# Side-chain replacements in a nanobody against an AlpA family regulator

The target is an AlpA family transcriptional regulator from Rhodanobacteraceae.

Target sequence: MQSAPARQPLQWLRLPDLITRRRRSRSATYRDIEDGLFPPPVRLGANSSVWPEFEVDAIDRARLAGASDDDIRALVAQQVQNRKAAA

Starting nanobody, numbered sequentially along the chain: QVQLQESGGGLVQAGGSLRLSCTASGRSIRYDDIGWFRQAPGKEREFVATVSWFFGDTDYADSVKGRFTISRDNAKNTVYLQMNSLKPEDTAVYYCAADPGDDDSPYPEYDYWGQGTQVTVSS

The two are predicted to dock like this:
């Protein structure tokens, strides 16, 4: 599992960015999160939820490479665990 | 394809409390953004409160912050608005509304509305 790029600031995505970029609706994104197929947001505040772009990129690359849903669930679980290590 | 039914409105004295319910039928609203809006006679409909997606984020109009609480019970397919410390200016028809977020538009769009429930706050 790749950690965040060390040479550049983290790039954050908000939900509208994800919907546009991934071509998946808000409700589909919520279902993906609940199903373990997409990472939950990082909460910056009550109405401020963001996703690290490198995590989204990693999922996109895995899908391009033919990853199964179980492969994606494993990737997402590792991404969430990596967030704890970064704290 | 979702039908929303508000209940719990009525007449209450200033300083009193009411709890509104919005129950959905036809499908689950688990992933919908749900809002409460109100409209007093002769005025435009105004936002009151919203509860959204996975973490249950809430937002409130400034005029109701600290007095109103929105909550969600997905098992009952129901959203509540607890209204405390009611004032005569809270008198309005209260509507619940659902944004299913099922297209790829990045912006919320409340497509489904209940019929409304009257709240009257007497002084």
């Amino acid at each position: 599992m790749q950690s965040a790029p060390a040479r550049q600031p983290l790039q954050w995505l908000r939900l509208p960015d994800l919907i546009t970029r991934r071509r998946r609706s808000r409700s589909a994104t919520y279902r993906d999160i609940e199903d373990g197929l997409f990472p939950p947001p990082v909460r910056l505040g009550a109405n401020s939820s963001v996703w690290p772009e490198f995590e989204v990129d990693a999922i996109d690359r895995a899908r391009l490479a033919g990853a199964s849903d179980d492969d994606i669930r494993a990737l997402v679980a590792q991404q969430v665990q990596n967030r704890k290590a970064a704290a | 394809q979702v039908q929303l039914q508000e209940s719990g409105g009525g007449l209450v004295q200033a300083g009193g409390s009411l709890r509104l319910s919005c129950t959905a039928s036809g499908r689950s609203i688990r992933y919908d953004d749900i809002g409460w809006f109100r409209q007093a006679p002769g005025k435009e409909r105004e936002f009151v409160a919203t509860v959204s997606w996975f973490f249950g984020d809430t937002d409130y109009a400034d005029s109701v912050k600290g007095r109103f609480t929105i909550s969600r019970d997905n098992a009952k397919n129901t959203v509540y608005l607890q209204m405390n410390s009611l004032k005569p200016e809270d008198t309005a028809v209260y509507y619940c509304a659902a944004d299913p977020g099922d297209d790829d538009s990045p912006y919320p769009e409340y497509d489904y509305w209940g019929q409304g429930t009257q709240v009257t706050v007497s002084s």

All structures and binding outcomes here are computed predictions; none comes from an experiment.

## Leucine in place of Gly101

The binder's Gly101, in CDR3, makes backbone hydrogen bonds with target Ser25, Arg26 and Ser27. Leucine here is predicted to be deleterious. The variant has no reliable pose, perhaps because such a close backbone approach leaves little room for a side chain.

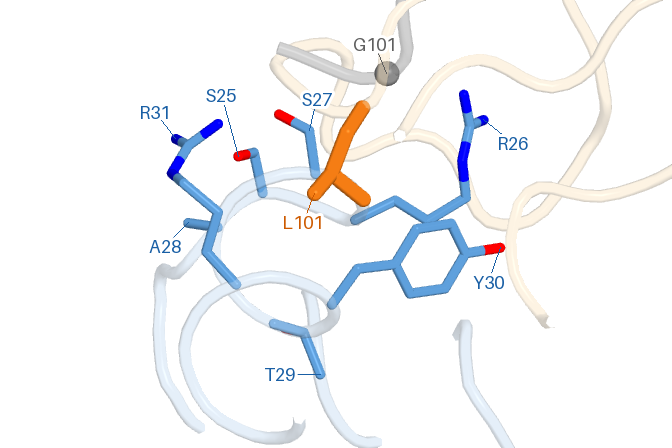
Leucine (orange) in place of Gly101 (gray), overlaid on the earlier pose, with target residues Ser25 through Arg31 (blue). Only one of the repeated predictions is pictured each time, with dashes for its possible hydrogen bonds; the text counts only contacts that most of the models share.

## Histidine in place of Asp102

The neighboring binder residue, Asp102, only grazes target Ser25 and Ser27. Replacing it with histidine is predicted to be deleterious. No dependable pose emerges, and the faint original contacts do not explain why.

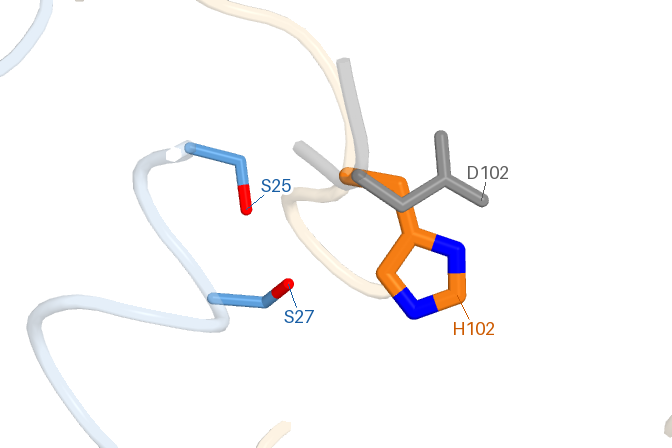
Histidine in place of Asp102, beside target Ser25 and Ser27.

## Histidine in place of Tyr31

In CDR1, Tyr31 rests against target Ser27, Tyr30, Arg31 and Glu34 and hydrogen-bonds to Glu34. Histidine is predicted to be beneficial, and this variant becomes the running best.

The smaller ring keeps the hydrogen bond and the packing on Arg31 and Glu34. Binder Trp53 gains contact with target Arg31, and binder Pro100 a backbone bond to Ser27, while some other contacts with Arg26 and Ser27 disappear. Histidine may let the loops settle differently without giving up Glu34.

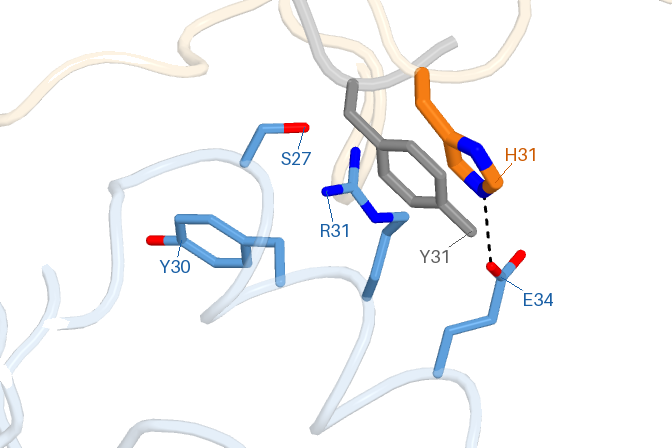
Histidine in place of Tyr31, with target Ser27, Tyr30, Arg31 and Glu34.

## Leucine in place of Phe55

Phe55, in CDR2, lies against target Pro41 and Arg43. The prediction for leucine is deleterious. The binder cannot be placed with confidence, which suggests that this version of the interface relies on the ring's broad surface.

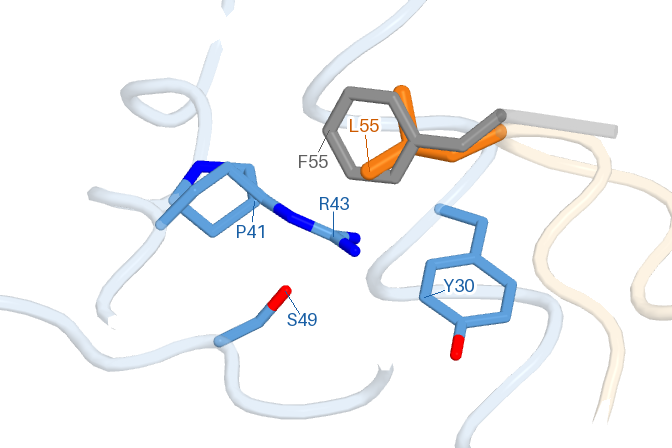
Leucine in place of Phe55, near target Tyr30, Pro41, Arg43 and Ser49.

## Aspartate in place of Ser52

The binder's Ser52, also in CDR2, has no lasting contact with the target. Aspartate is predicted to be neutral and is not kept. It finds no partner either, which probably explains the lack of effect.

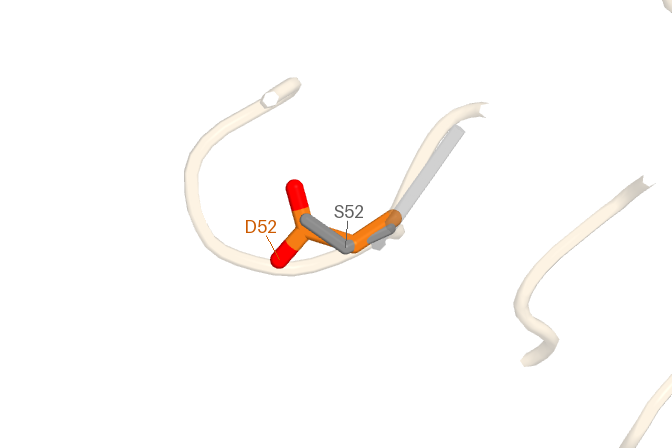
Aspartate in place of Ser52, with no target residue near enough to draw.

## Asparagine in place of Asp102

This replacement removes the charge from binder Asp102, which skims target Ser25 and Ser27. The predicted effect is neutral, so aspartate stays. Asparagine has a similar shape and makes the same light contacts, suggesting that the charge is dispensable.

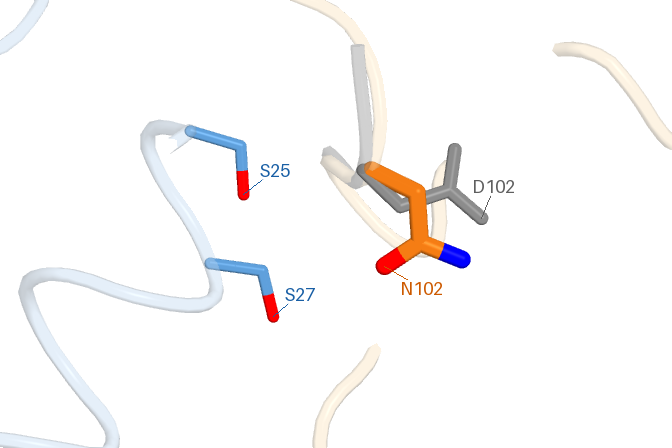
Asparagine in place of Asp102, beside target Ser25 and Ser27.

## Tyrosine in place of Phe54

In the running best, Phe54 of CDR2 sits against target Tyr30, Ile33 and Glu34. Tyrosine is predicted to be neutral and is not adopted. It touches the same residues, so the ring seems to do the work, with the hydroxyl adding little.

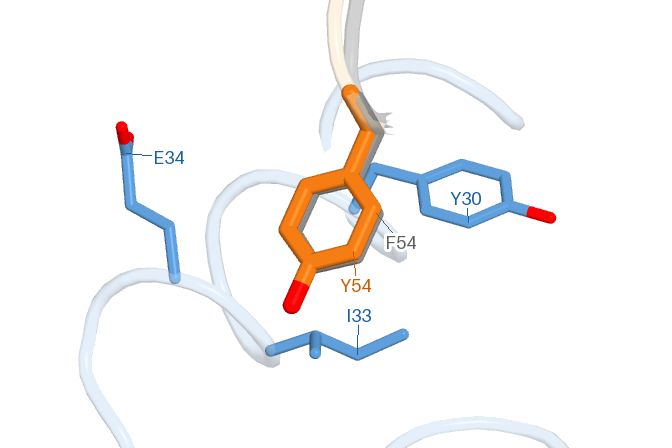
Tyrosine in place of Phe54, with target Tyr30, Ile33 and Glu34.

## Alanine in place of Asp33, leucine in place of Phe55

Binder Asp33, in CDR1, forms a salt bridge with target Arg26, while binder Phe55 contacts target Pro41 and Arg43. Together, alanine and leucine are predicted to be strongly deleterious, and no trustworthy pose results. Losing the salt bridge may compound the harm seen with leucine alone.

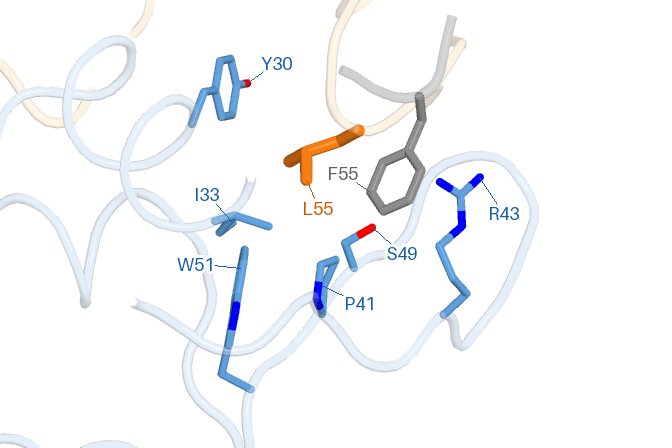
Leucine in place of Phe55, among target Tyr30, Ile33, Pro41, Arg43, Ser49 and Trp51.

## Alanine in place of Asp33, aspartate in place of Ser52

This variant removes the bridge from binder Asp33 to target Arg26 and puts aspartate at binder position 52, where serine has no steady partner. The pair is predicted to be beneficial and joins His31 in the running best.

Ala33 hardly reaches Arg26, but Asp52 now packs against target Tyr30 and hydrogen-bonds to it. Binder His31 gains contacts with target Arg26, Ser27 and Tyr30, while binder Trp53 and Phe54 lose some packing. Since Asp52 alone is neutral, removing one carboxylate may allow the other to engage. Ala33 is never tried alone, so its separate effect is unknown.

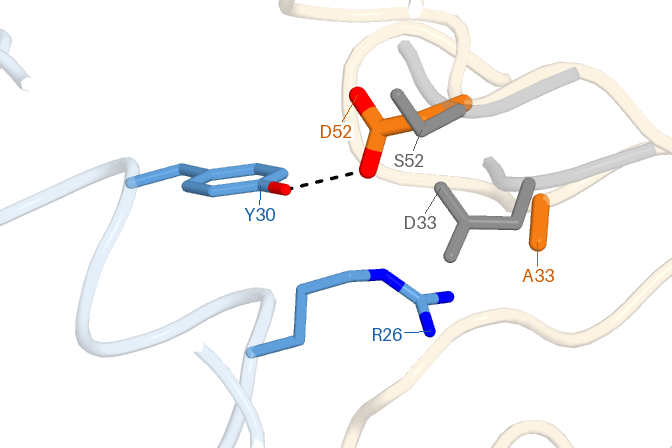
Alanine in place of Asp33 and aspartate in place of Ser52, with the old binder overlaid on the new pose, near target Arg26 and Tyr30.

## Serine in place of Tyr107

Tyr107, in CDR3, now leans on target Pro16. Serine is predicted to be strongly deleterious. It makes no persistent contact, probably because it is too short to cover the proline ring as an aromatic face can.

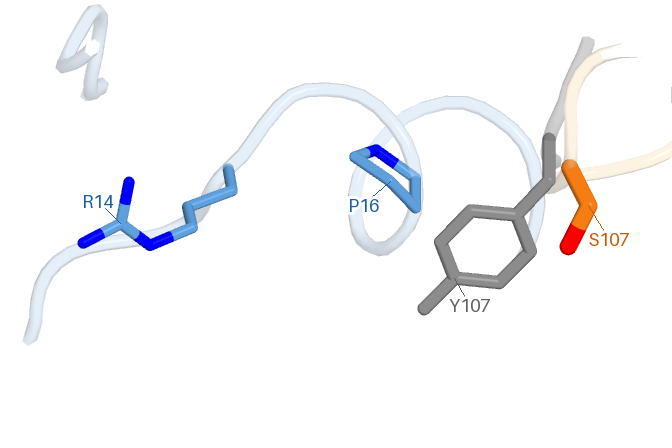
Serine in place of Tyr107, with target Arg14 and Pro16.

## Valine in place of Asp102

Binder Asp102 still only brushes target Ser25 and Ser27. With valine, the prediction is strongly deleterious. The contacts are unchanged and offer no explanation. Given that asparagine is tolerated and histidine is not, the loop's shape may depend on a small polar residue here.

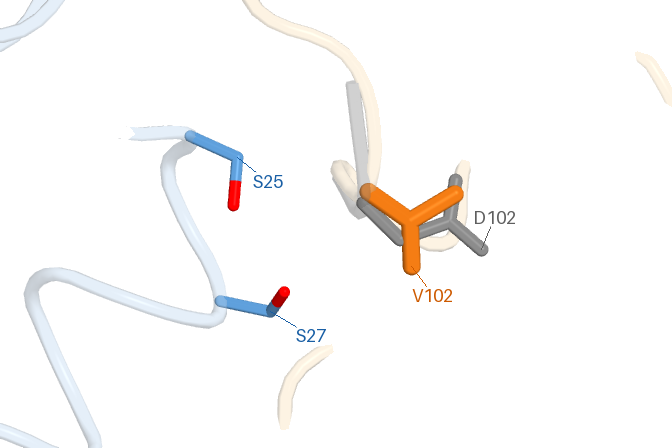
Valine in place of Asp102, beside target Ser25 and Ser27.

## Tyrosine in place of His31, glycine in place of Asp52

Binder His31 contacts target Arg26, Ser27, Tyr30, Arg31 and Glu34, and binder Asp52 bonds to target Tyr30. The double replacement is predicted to be deleterious.

Tyrosine keeps all of histidine's partners, but glycine loses hold of Tyr30, and binder Phe55 loses its packing on target Tyr30 and Ile33. A looser fit around Tyr30 is a plausible cause, although this variant does not separate the two replacements.

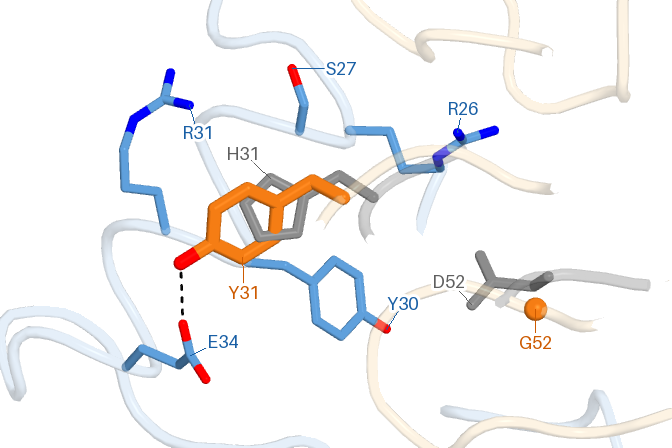
Tyrosine in place of His31 and glycine in place of Asp52, with target Arg26, Ser27, Tyr30, Arg31 and Glu34.

## Serine in place of Pro100, arginine in place of Gly101

Binder Pro100 lightly touches target Arg26 and Ser27, whose backbone bonds to that of binder Gly101. Changing both is predicted to be strongly deleterious.

The pose shifts. Arg101 reaches target Arg31 and forms a salt bridge with Glu34, but the original backbone pairing is gone, and binder His31 loses contacts too. The new bridge apparently cannot compensate. This fits a need for glycine, though losing proline may also matter.

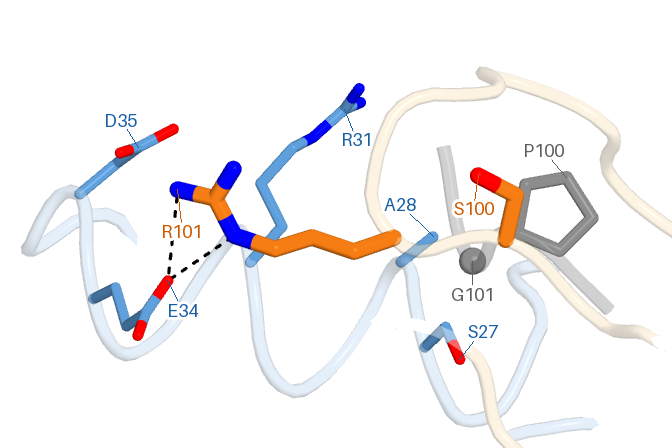
Serine in place of Pro100 and arginine in place of Gly101, with the old binder overlaid on the new pose, near target Ser27, Arg31 and Glu34.

## Glutamine in place of Arg30

Arg30, in CDR1, forms a salt bridge with target Glu34. Glutamine is predicted to be strongly deleterious. The uncharged side chain finds no stable partner, and binder His31 and Asp52 lose packing, so the bridge may help hold other residues against the target helix.

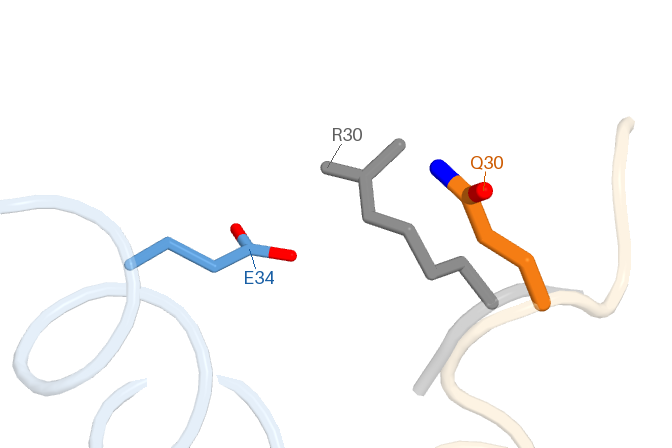
Glutamine in place of Arg30, with target Glu34.

## Histidine in place of Asp57

Asp57, in CDR2, makes a salt bridge with target Arg43, packs against Asn47 and hydrogen-bonds to Ser49. A strongly deleterious effect is predicted for histidine. It retains the Asn47 and Ser49 contacts but loses the bridge, pointing to the negative charge as the likely requirement.

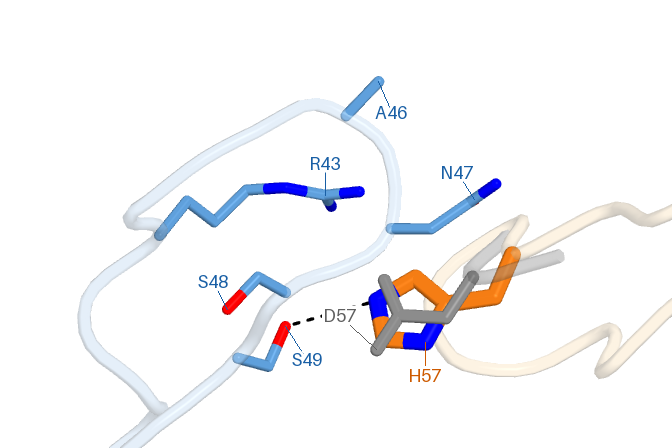
Histidine in place of Asp57, near target Arg43, Asn47 and Ser49.

## Alanine in place of Arg30

Alanine trims away most of binder Arg30, the partner of target Glu34. This replacement is predicted to be strongly deleterious, leaving no convincing pose. As with glutamine, the missing charge pair is the likely cause.

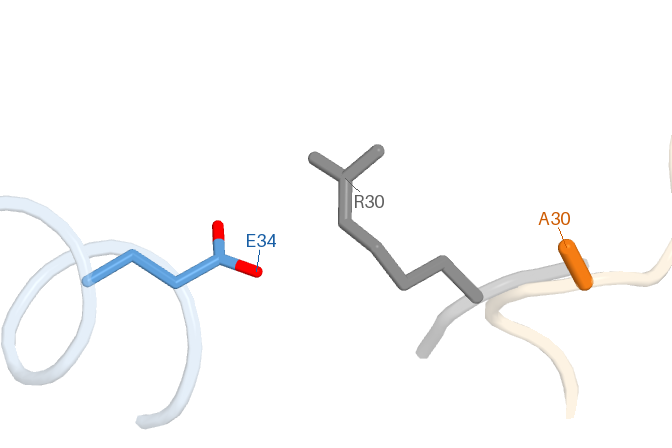
Alanine in place of Arg30, with target Glu34.

## Leucine in place of Phe55, with Ala33 and Asp52 present

In the running best, binder Phe55 nestles against target Tyr30, Ile33, Pro41 and Trp51 and makes a backbone hydrogen bond with Arg43. Here leucine is predicted to be beneficial, and it is carried forward.

Leu55 keeps these contacts except Ile33, which binder Phe54 picks up, and adds target Ser49. The same replacement is deleterious in both variants that retain Ser52. Asp52 may position CDR2 so that a compact aliphatic group fits this hydrophobic patch better than a ring.

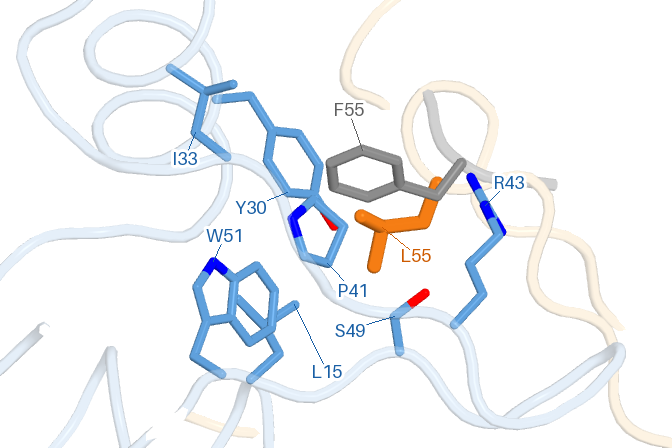
Leucine in place of Phe55, among target Tyr30, Ile33, Pro41, Arg43, Ser49 and Trp51.

## Threonine in place of Ser105

Ser105, in CDR3, makes only glancing contact with target Ile19. Threonine is predicted to be neutral, so serine stays. The contact remains marginal, and the extra methyl group apparently finds little to cover.

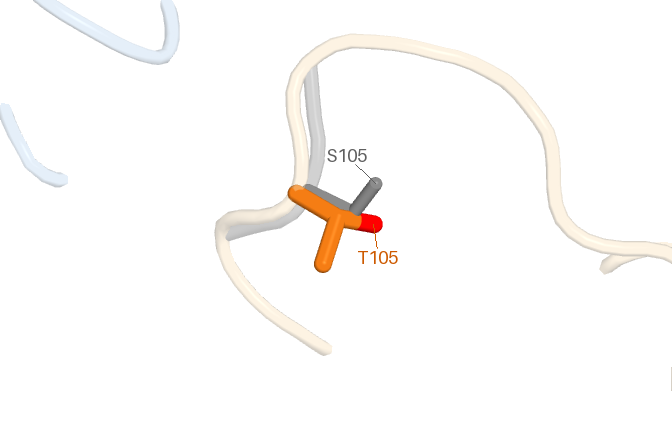
Threonine in place of Ser105, with no target residue near enough to draw.

## What the predictions favor against this target

The best design overall carries His31, Ala33, Asp52 and Leu55, and is predicted to be a large improvement on the start.

Final sequence: QVQLQESGGGLVQAGGSLRLSCTASGRSIRHDAIGWFRQAPGKEREFVATVDWFLGDTDYADSVKGRFTISRDNAKNTVYLQMNSLKPEDTAVYYCAADPGDDDSPYPEYDYWGQGTQVTVSS

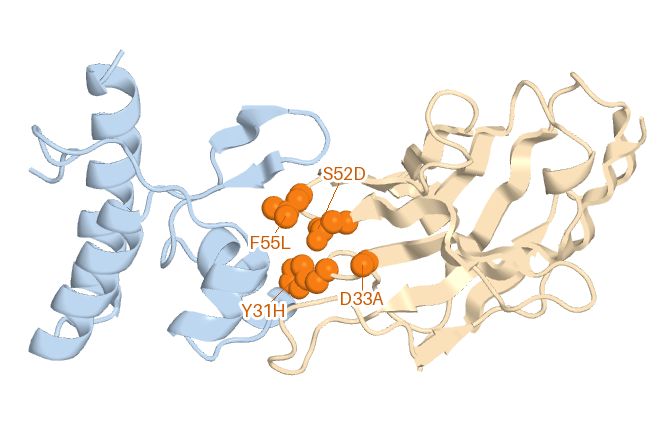
The final complex, with the target pale blue, the binder pale orange and the changed side chains as orange spheres.

The predictions favor complementary charges: binder Arg30 opposite target Glu34, and binder Asp57 opposite target Arg43. Binder Asp99 also bridges to target Arg26, although no variant tests it.

Around target Tyr30, they favor a compact hydrogen-bonding ring at binder position 31, aspartate at 52 together with alanine at 33, and a hydrophobic residue at 55, where leucine helps only once Ala33 and Asp52 are both present. Phenylalanine and tyrosine serve about equally at 54. In CDR3, they favor glycine at 101 for backbone pairing with target Arg26 and Ser27, a small polar residue at 102, and tyrosine at 107 against target Pro16.

The changes to avoid in the binder are removing the charge at 30 or 57, adding bulk at 101, putting valine or histidine at 102, and shrinking 107 to serine.